# A minibinder against a DUF3887 domain-containing protein

The target was a DUF3887 domain-containing protein from Roseobacteraceae, and the binder a 78-residue miniprotein. All structures and effects on binding described here were computed, and none was measured.

Target sequence: MLRPKIYALSVALSVALFAPQVGMAQTNDTSSDAESAETDEAATQPLTIERRTNQRTSFNEGLAQFNEFIMQGQLGEAIAFLRPDIELGQDEIATLDAQLTELYSDVFTGQDTVRSESLKGGFRQEMLAYWTDKGEYFYVYVLMHSQNDSRRVLHIEYNTEFHSVFSLF

Starting binder: SLRERAIEALREAAREGAEQFVVALPDRLLSKEEVRALAKEVSEQAEREGMDDVKIVSAISKPDERGRPSVYFYLRNN

Co-folded model of the target and the binder:
Amino acid sequence: MLRPKIYALSVALSVALFAPQVGMAQTNDTSSDAESAETDEAATQPLTIERRTNQRTSFNEGLAQFNEFIMQGQLGEAIAFLRPDIELGQDEIATLDAQLTELYSDVFTGQDTVRSESLKGGFRQEMLAYWTDKGEYFYVYVLMHSQNDSRRVLHIEYNTEFHSVFSLF
Amino acid sequence: SLRERAIEALREAAREGAEQFVVALPDRLLSKEEVRALAKEVSEQAEREGMDDVKIVSAISKPDERGRPSVYFYLRNN
């Protein structure tokens, strides 16, 4: 059973985009183009050392980054990224990463969202799936709450068994 | 060195309250074990310098937006 006990502590995943009164909000009818046009920011890459300062991450961007951690077998880093309030130490992160190495012979080669539910009151549930070329599967459940400008990941659970995660919905 | 560049980037990120920073790598991505070791070294140096207002939460080696090998560090600011 690969279900770590993650306490339901409040995590300020700072995805609060302040009202875009100083940003590019006046052009939001083209924001879908901007969302698909991430290449515009790539055009400004000059440095040997790059920084992103004071930029808030949307929940969808946070899930994309979470997926990248998992696809590289970095379970502990993925959890720490979404739940920094747990304050995982490097040894704890290494232990969590080792769970994936012990269970899966290869890195994951596929990923998809199995289920995504928007609930009342700003609650949202996500079920994510990952697989190897040998047909070995891994599943993650994420529960989050968005209220006003703040978003919190309330619970992360994972399992090798589809129904163990699917039944959390 | 890579460690020195990472700690300098962390100092800058801390001054700005940034949630992340990126360090370019010269020729290849790092393994997750190499990334963890680097994050540990940078965190220990930051602690020796008394940087209590920032903590590295997680890190990953992946190409940057231009395809260059990099390490992304994600931060918690207190």

In the starting model, the binder's second strand lay across a largely helical patch of the target. Binder A59 and S61 hydrogen-bonded through the backbone to target Q74 and Q72, while S58 and I60 rested against target F69. From the third strand, Y74 reached target Q65, F69 and F81, and R76 paired with target E87. The second helix added K32, beside target G73 and Q74, and R36, salt-bridged to target E77 and D97.

## Round 1: Q20K

With Q20K, the complex was predicted to form more readily. In the binder's first strand, glutamine had grazed target R52 and T57, and lysine only brushed R51 and T53. Binder A9 also came to rest on target I49. These peripheral changes did not clearly explain the gain. The variant became the working design.

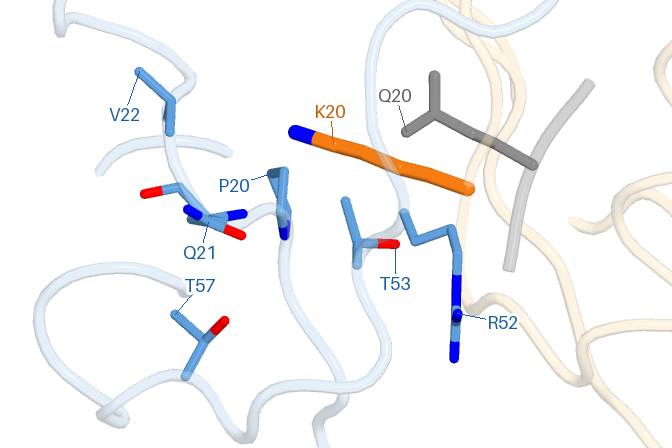
Q20K near target R51's neighbours R52 and T53, and T57, with the old side chain gray, the new one orange and target residues blue. These views use one predicted model apiece and draw its polar contacts as dashes; the discussion ignores those that don't recur across predictions.

## Round 2: A13R and A59F

The binder bearing A13R and A59F was predicted to engage the target more tightly than the working design. In the first helix, alanine had scarcely reached target I49, whereas arginine lay against L47. F59 kept the backbone hydrogen bond to target Q74 and added contact with E77.

The pose shifted. Binder K55 gained a salt bridge to target E87, and S58 a hydrogen bond to the target E77 backbone and contact with A80, while contacts with target I49 and R52 were lost. Neither mutation could be credited separately, and both were kept.

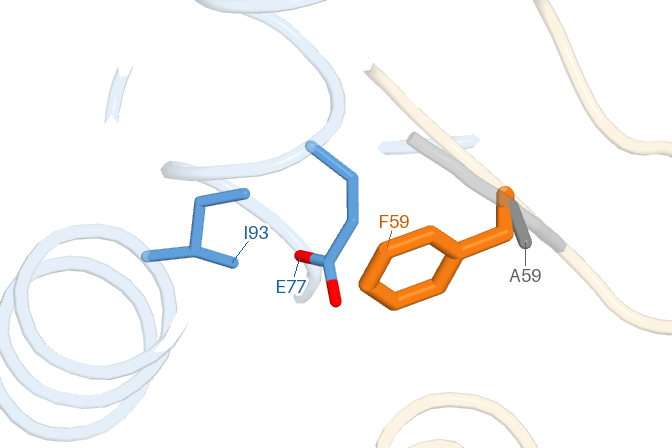
A59F with target E77 and I93, the old binder laid onto the new pose.

## Round 3: R13A and V22I

R13A with V22I made little difference to predicted binding. Binder position 13 gave up target L47 for a faint touch on I49. In the first strand, I22 leaned on target T48 and formed a backbone hydrogen bond with it, where valine had held no steady contact. The exchange brought no net benefit and was not kept.

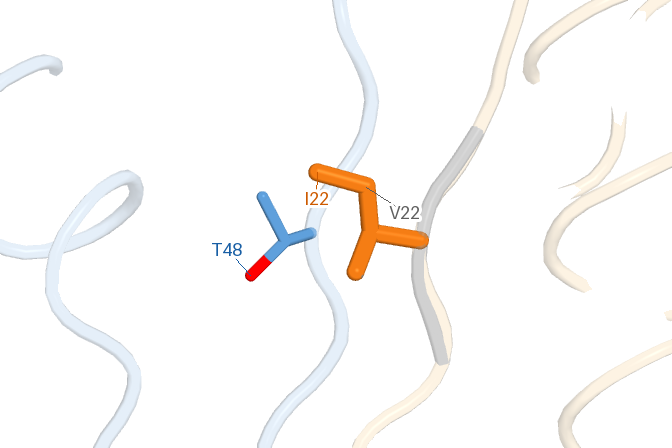
V22I with target T48, the old binder laid onto the new pose.

## Round 4: K32P and S58A

Modelling K32P with S58A suggested far poorer binding. Binder K32 had hydrogen-bonded to the target G73 backbone and touched Q74, while S58 had bonded to the target E77 backbone and lain against A80 and F81. Neither new side chain could donate a hydrogen bond, but the variant could not be placed reliably, and this round could not separate the two effects. Both were dropped.

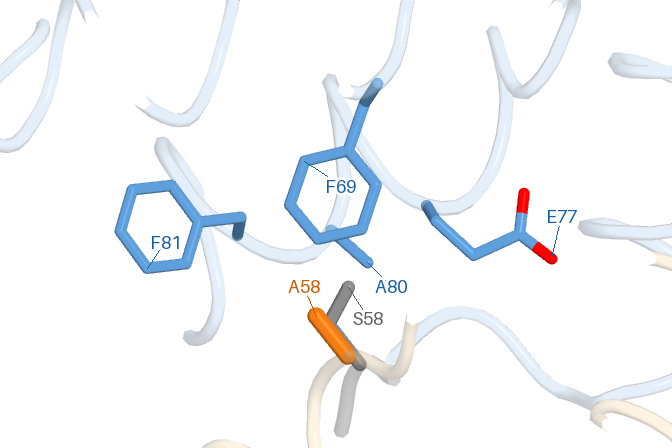
S58A with target F69, E77, A80 and F81.

## Round 5: F59M and Y74L

The prediction for F59M with Y74L was a large setback. Binder F59 had contacted target Q74 and E77, and Y74 had hydrogen-bonded to target Q65 while nestling against F69 and F81. No dependable pose emerged for the variant. Leucine lacks both the ring and the hydroxyl of tyrosine, a plausible cause, although the methionine may have contributed. The pair was discarded.

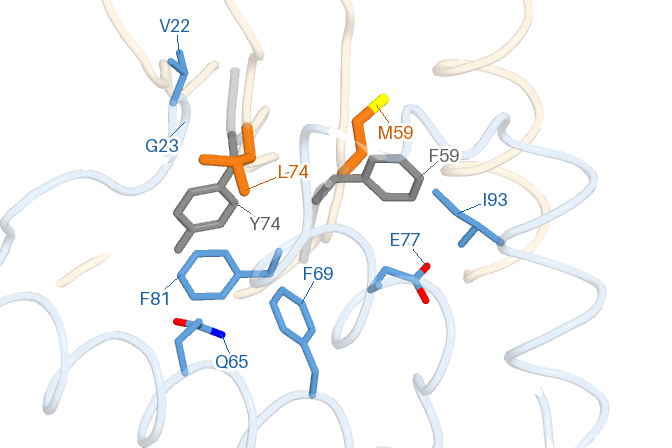
Y74L and F59M with target residues including Q65, F69, E77 and F81.

## Round 6: K32H

Relative to the working design, K32H weakened the predicted association. Histidine stayed against target Q74 and formed hydrogen bonds to E77 and D97, but the bond to the G73 backbone disappeared and the pose moved. The ring may have drawn the binder into a less favorable position, since the new polar contacts brought no overall gain. Lysine was retained.

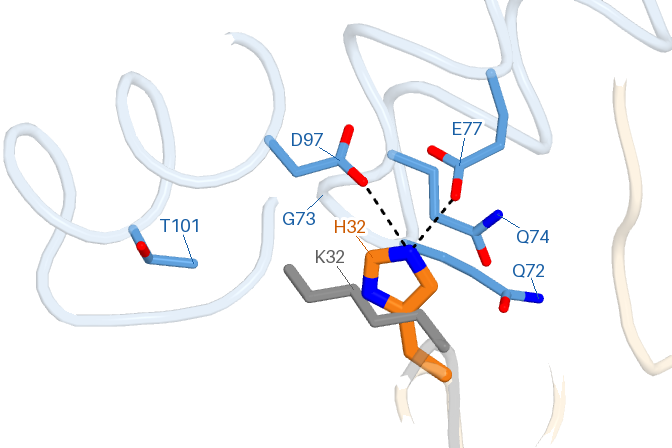
K32H with target residues including G73, Q74, E77 and D97.

## Round 7: F59A and Y74F

With F59A and Y74F, the complex was expected to form far less readily. Binder A59 preserved the backbone bond to target Q74 but no longer touched E77. Binder F74 still lay against target Q65, F69 and F81, yet without a hydroxyl it could not hydrogen-bond to Q65.

In the shifted pose, binder S58 traded its hydrogen bond and its contact with target A80 for packing on F69 and E77. Binder I60 reached target E68, and the K55 salt bridge broke. The missing hydroxyl was a reasonable suspect, though not tested alone. Neither mutation was kept.

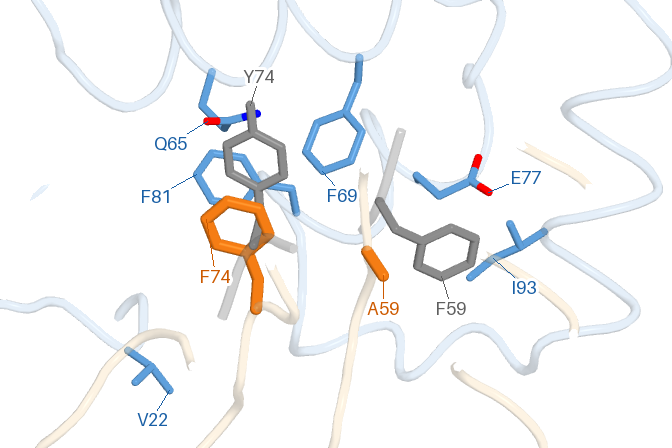
Y74F and F59A with target residues including Q65, F69, E77 and F81.

## Round 8: I60Y and S61Q

The binder bearing I60Y and S61Q was modelled as engaging the target far less tightly. In the second strand, I60 had sat against target F69, Q72 and Q74, with S61 just grazing Q72. Both replacements were larger and may have crowded this close approach, but the variant's placement was too uncertain to show it. The working design stood.

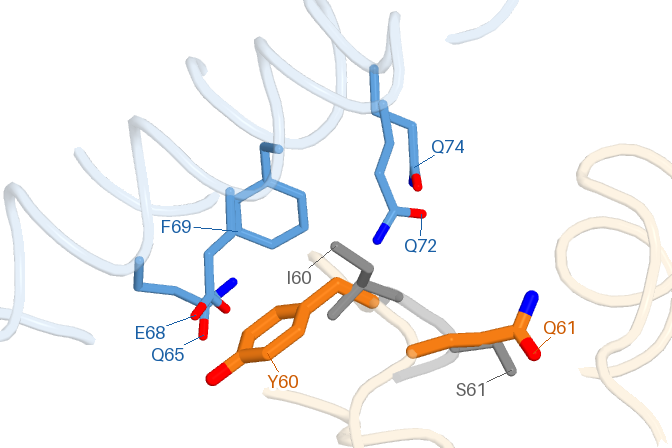
I60Y and S61Q with target Q65, E68, F69, Q72 and Q74, the variant laid onto the earlier pose.

## Round 9: S61A and R76N

S61A with R76N made predicted binding much weaker. Binder S61 had made little contact, whereas R76 had stretched along target P84 and D85 to form a salt bridge with E87. Short, neutral asparagine could not supply that charge pair, which made it the likelier cause. With two changes and no reliable pose, this remained an inference. Both were rejected.

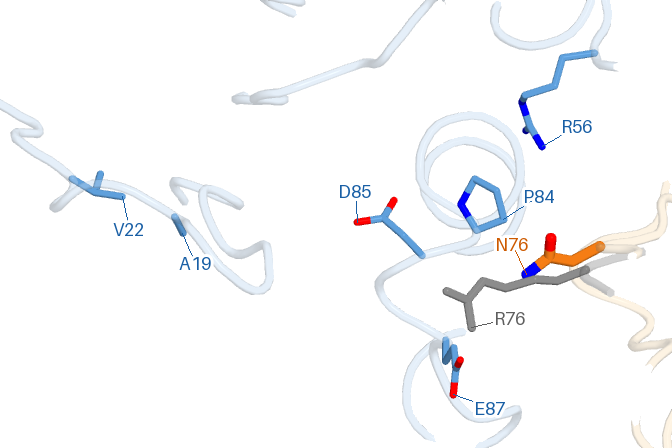
R76N with target residues including P84, D85 and E87.

## Round 10: S58A

Modelling S58A alone suggested far poorer binding. Binder S58 had contacted target A80 and F81 and hydrogen-bonded to the E77 backbone, and the alanine variant found no convincing pose. Removing one hydroxyl was thus enough to reproduce the outcome of round 4, without K32P. Serine stayed.

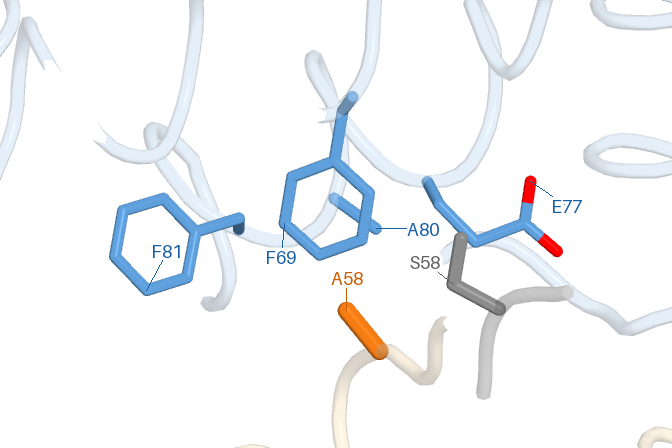
S58A with target F69, E77, A80 and F81.

## Round 11: K32P and F59A

The prediction for K32P with F59A was an improvement. Binder P32 kept contact with target Q74 but lost the bond to G73. A59 kept its backbone bond to Q74 and let go of target E77. As the pose shifted, binder V57 settled on target A80 and S58 on F69 and E77, while S58 lost its hydrogen bond and its A80 contact, and K55 its salt bridge.

The smaller side chains may have allowed a better fit, though neither was tested alone. Round 7 had also included F59A and a similar rearrangement, which strengthened the suspicion that Y74F caused that loss. Both mutations entered the working design.

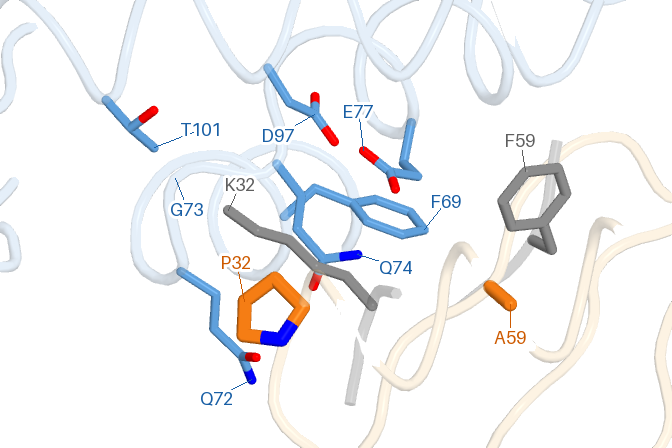
F59A and K32P with target residues including F69, G73, Q74 and E77.

## Round 12: R13A and E65D

Relative to the working design, R13A with E65D barely altered the predicted association. Neither binder R13 nor the loop residue E65 had a steady partner, and their replacements merely brushed target I49 and S31. The pose shifted, bringing binder K20 near the like charge of target R52 at no evident net cost. The pair was not adopted.

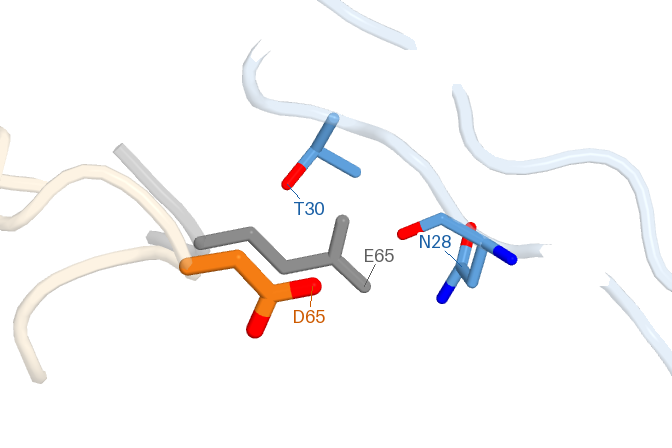
E65D with target N28 and T30, the old binder laid onto the new pose.

## Round 13: R13A and N77H

With R13A and N77H, the complex was predicted to form about as readily. The pose moved, but neither binder position 13 nor position 77, in the third strand, held a lasting target contact before or after, consistent with both lying outside the interface. The working design was unchanged.

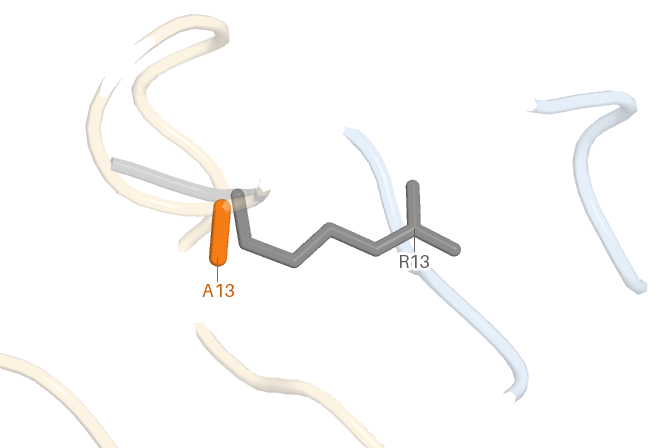
R13A, the old binder laid onto the new pose, with no target residue close enough to draw.

## Round 14: R13A and S58A

The binder bearing R13A and S58A was predicted to engage the target far less tightly. Binder A13 only grazed target I49. A58 kept serine's contacts with target F69 and E77 and added F81, but the pose shifted and binder V57 left target A80. Round 10 pointed to S58A as the cause. Here, however, serine had shown no hydrogen bond to the target, so the contacts did not fully explain its importance. The variant was set aside.

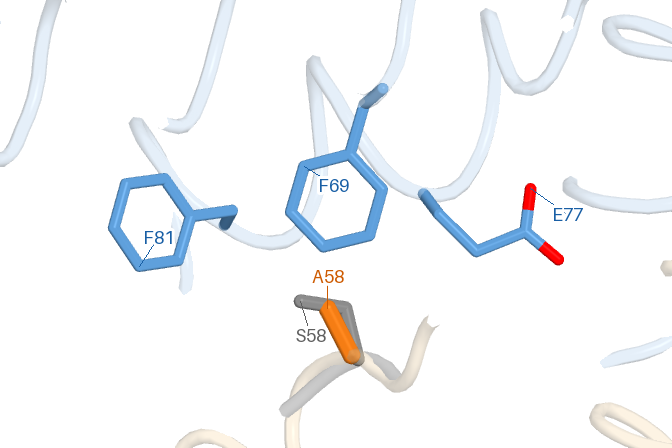
S58A with target F69, E77 and F81, the old binder laid onto the new pose.

## Round 15: R13A

R13A alone left predicted binding essentially unchanged. Although the pose shifted, neither arginine nor alanine held a steady target contact. This supported assigning the loss in round 14 to S58A. Arginine remained.

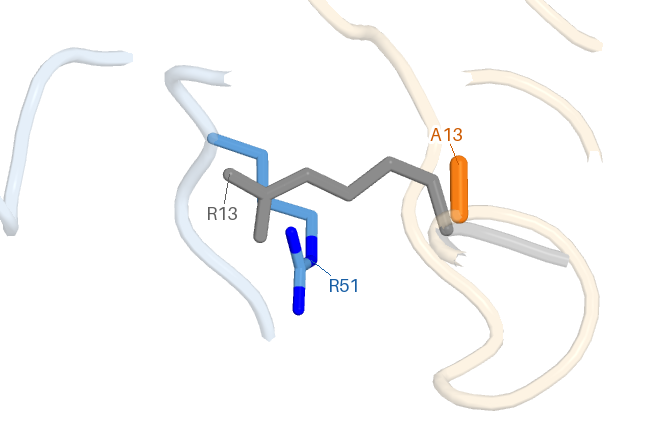
R13A with target R51, the old binder laid onto the new pose.

## The final design

The best design overall came from round 11 and differed from the start by A13R, Q20K and K32P. Its interface was modelled with confidence, and its predicted binding was far better than the starting design's.

Final binder: SLRERAIEALRERAREGAEKFVVALPDRLLSPEEVRALAKEVSEQAEREGMDDVKIVSAISKPDERGRPSVYFYLRNN

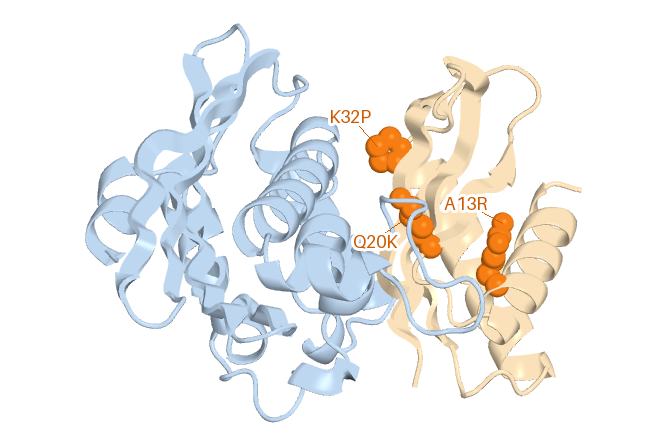
The whole final complex, target pale blue and binder pale orange, with side chains that differ from the start as orange spheres.

## What the target wants

The predictions favored a strand laid closely across the target, with binder A59 and S61 making backbone hydrogen bonds to target Q74 and Q72. Position 59 accepted alanine or phenylalanine. Binder V57 supplied a compact nonpolar side chain for target A80 and P84, and I60 another for F69. The clearest preference was for serine at binder position 58. Tyrosine at 74 also appeared important, offering a ring to target F69 and F81 and a hydroxyl to Q65.

Around this center, the final model paired basic binder residues with target acids: R36 with D97, K40 with D91, K62 with E68 and R76 with E87. Lysine was favored over glutamine at binder position 20, and proline suited position 32 when accompanied by A59. Binder positions 13, 22, 65 and 77 appeared tolerant of the changes tried.

The predictions argued against S58A and K32H. On the evidence of paired mutations only, they also discouraged replacing binder Y74, shortening R76, or enlarging I60 and S61 together.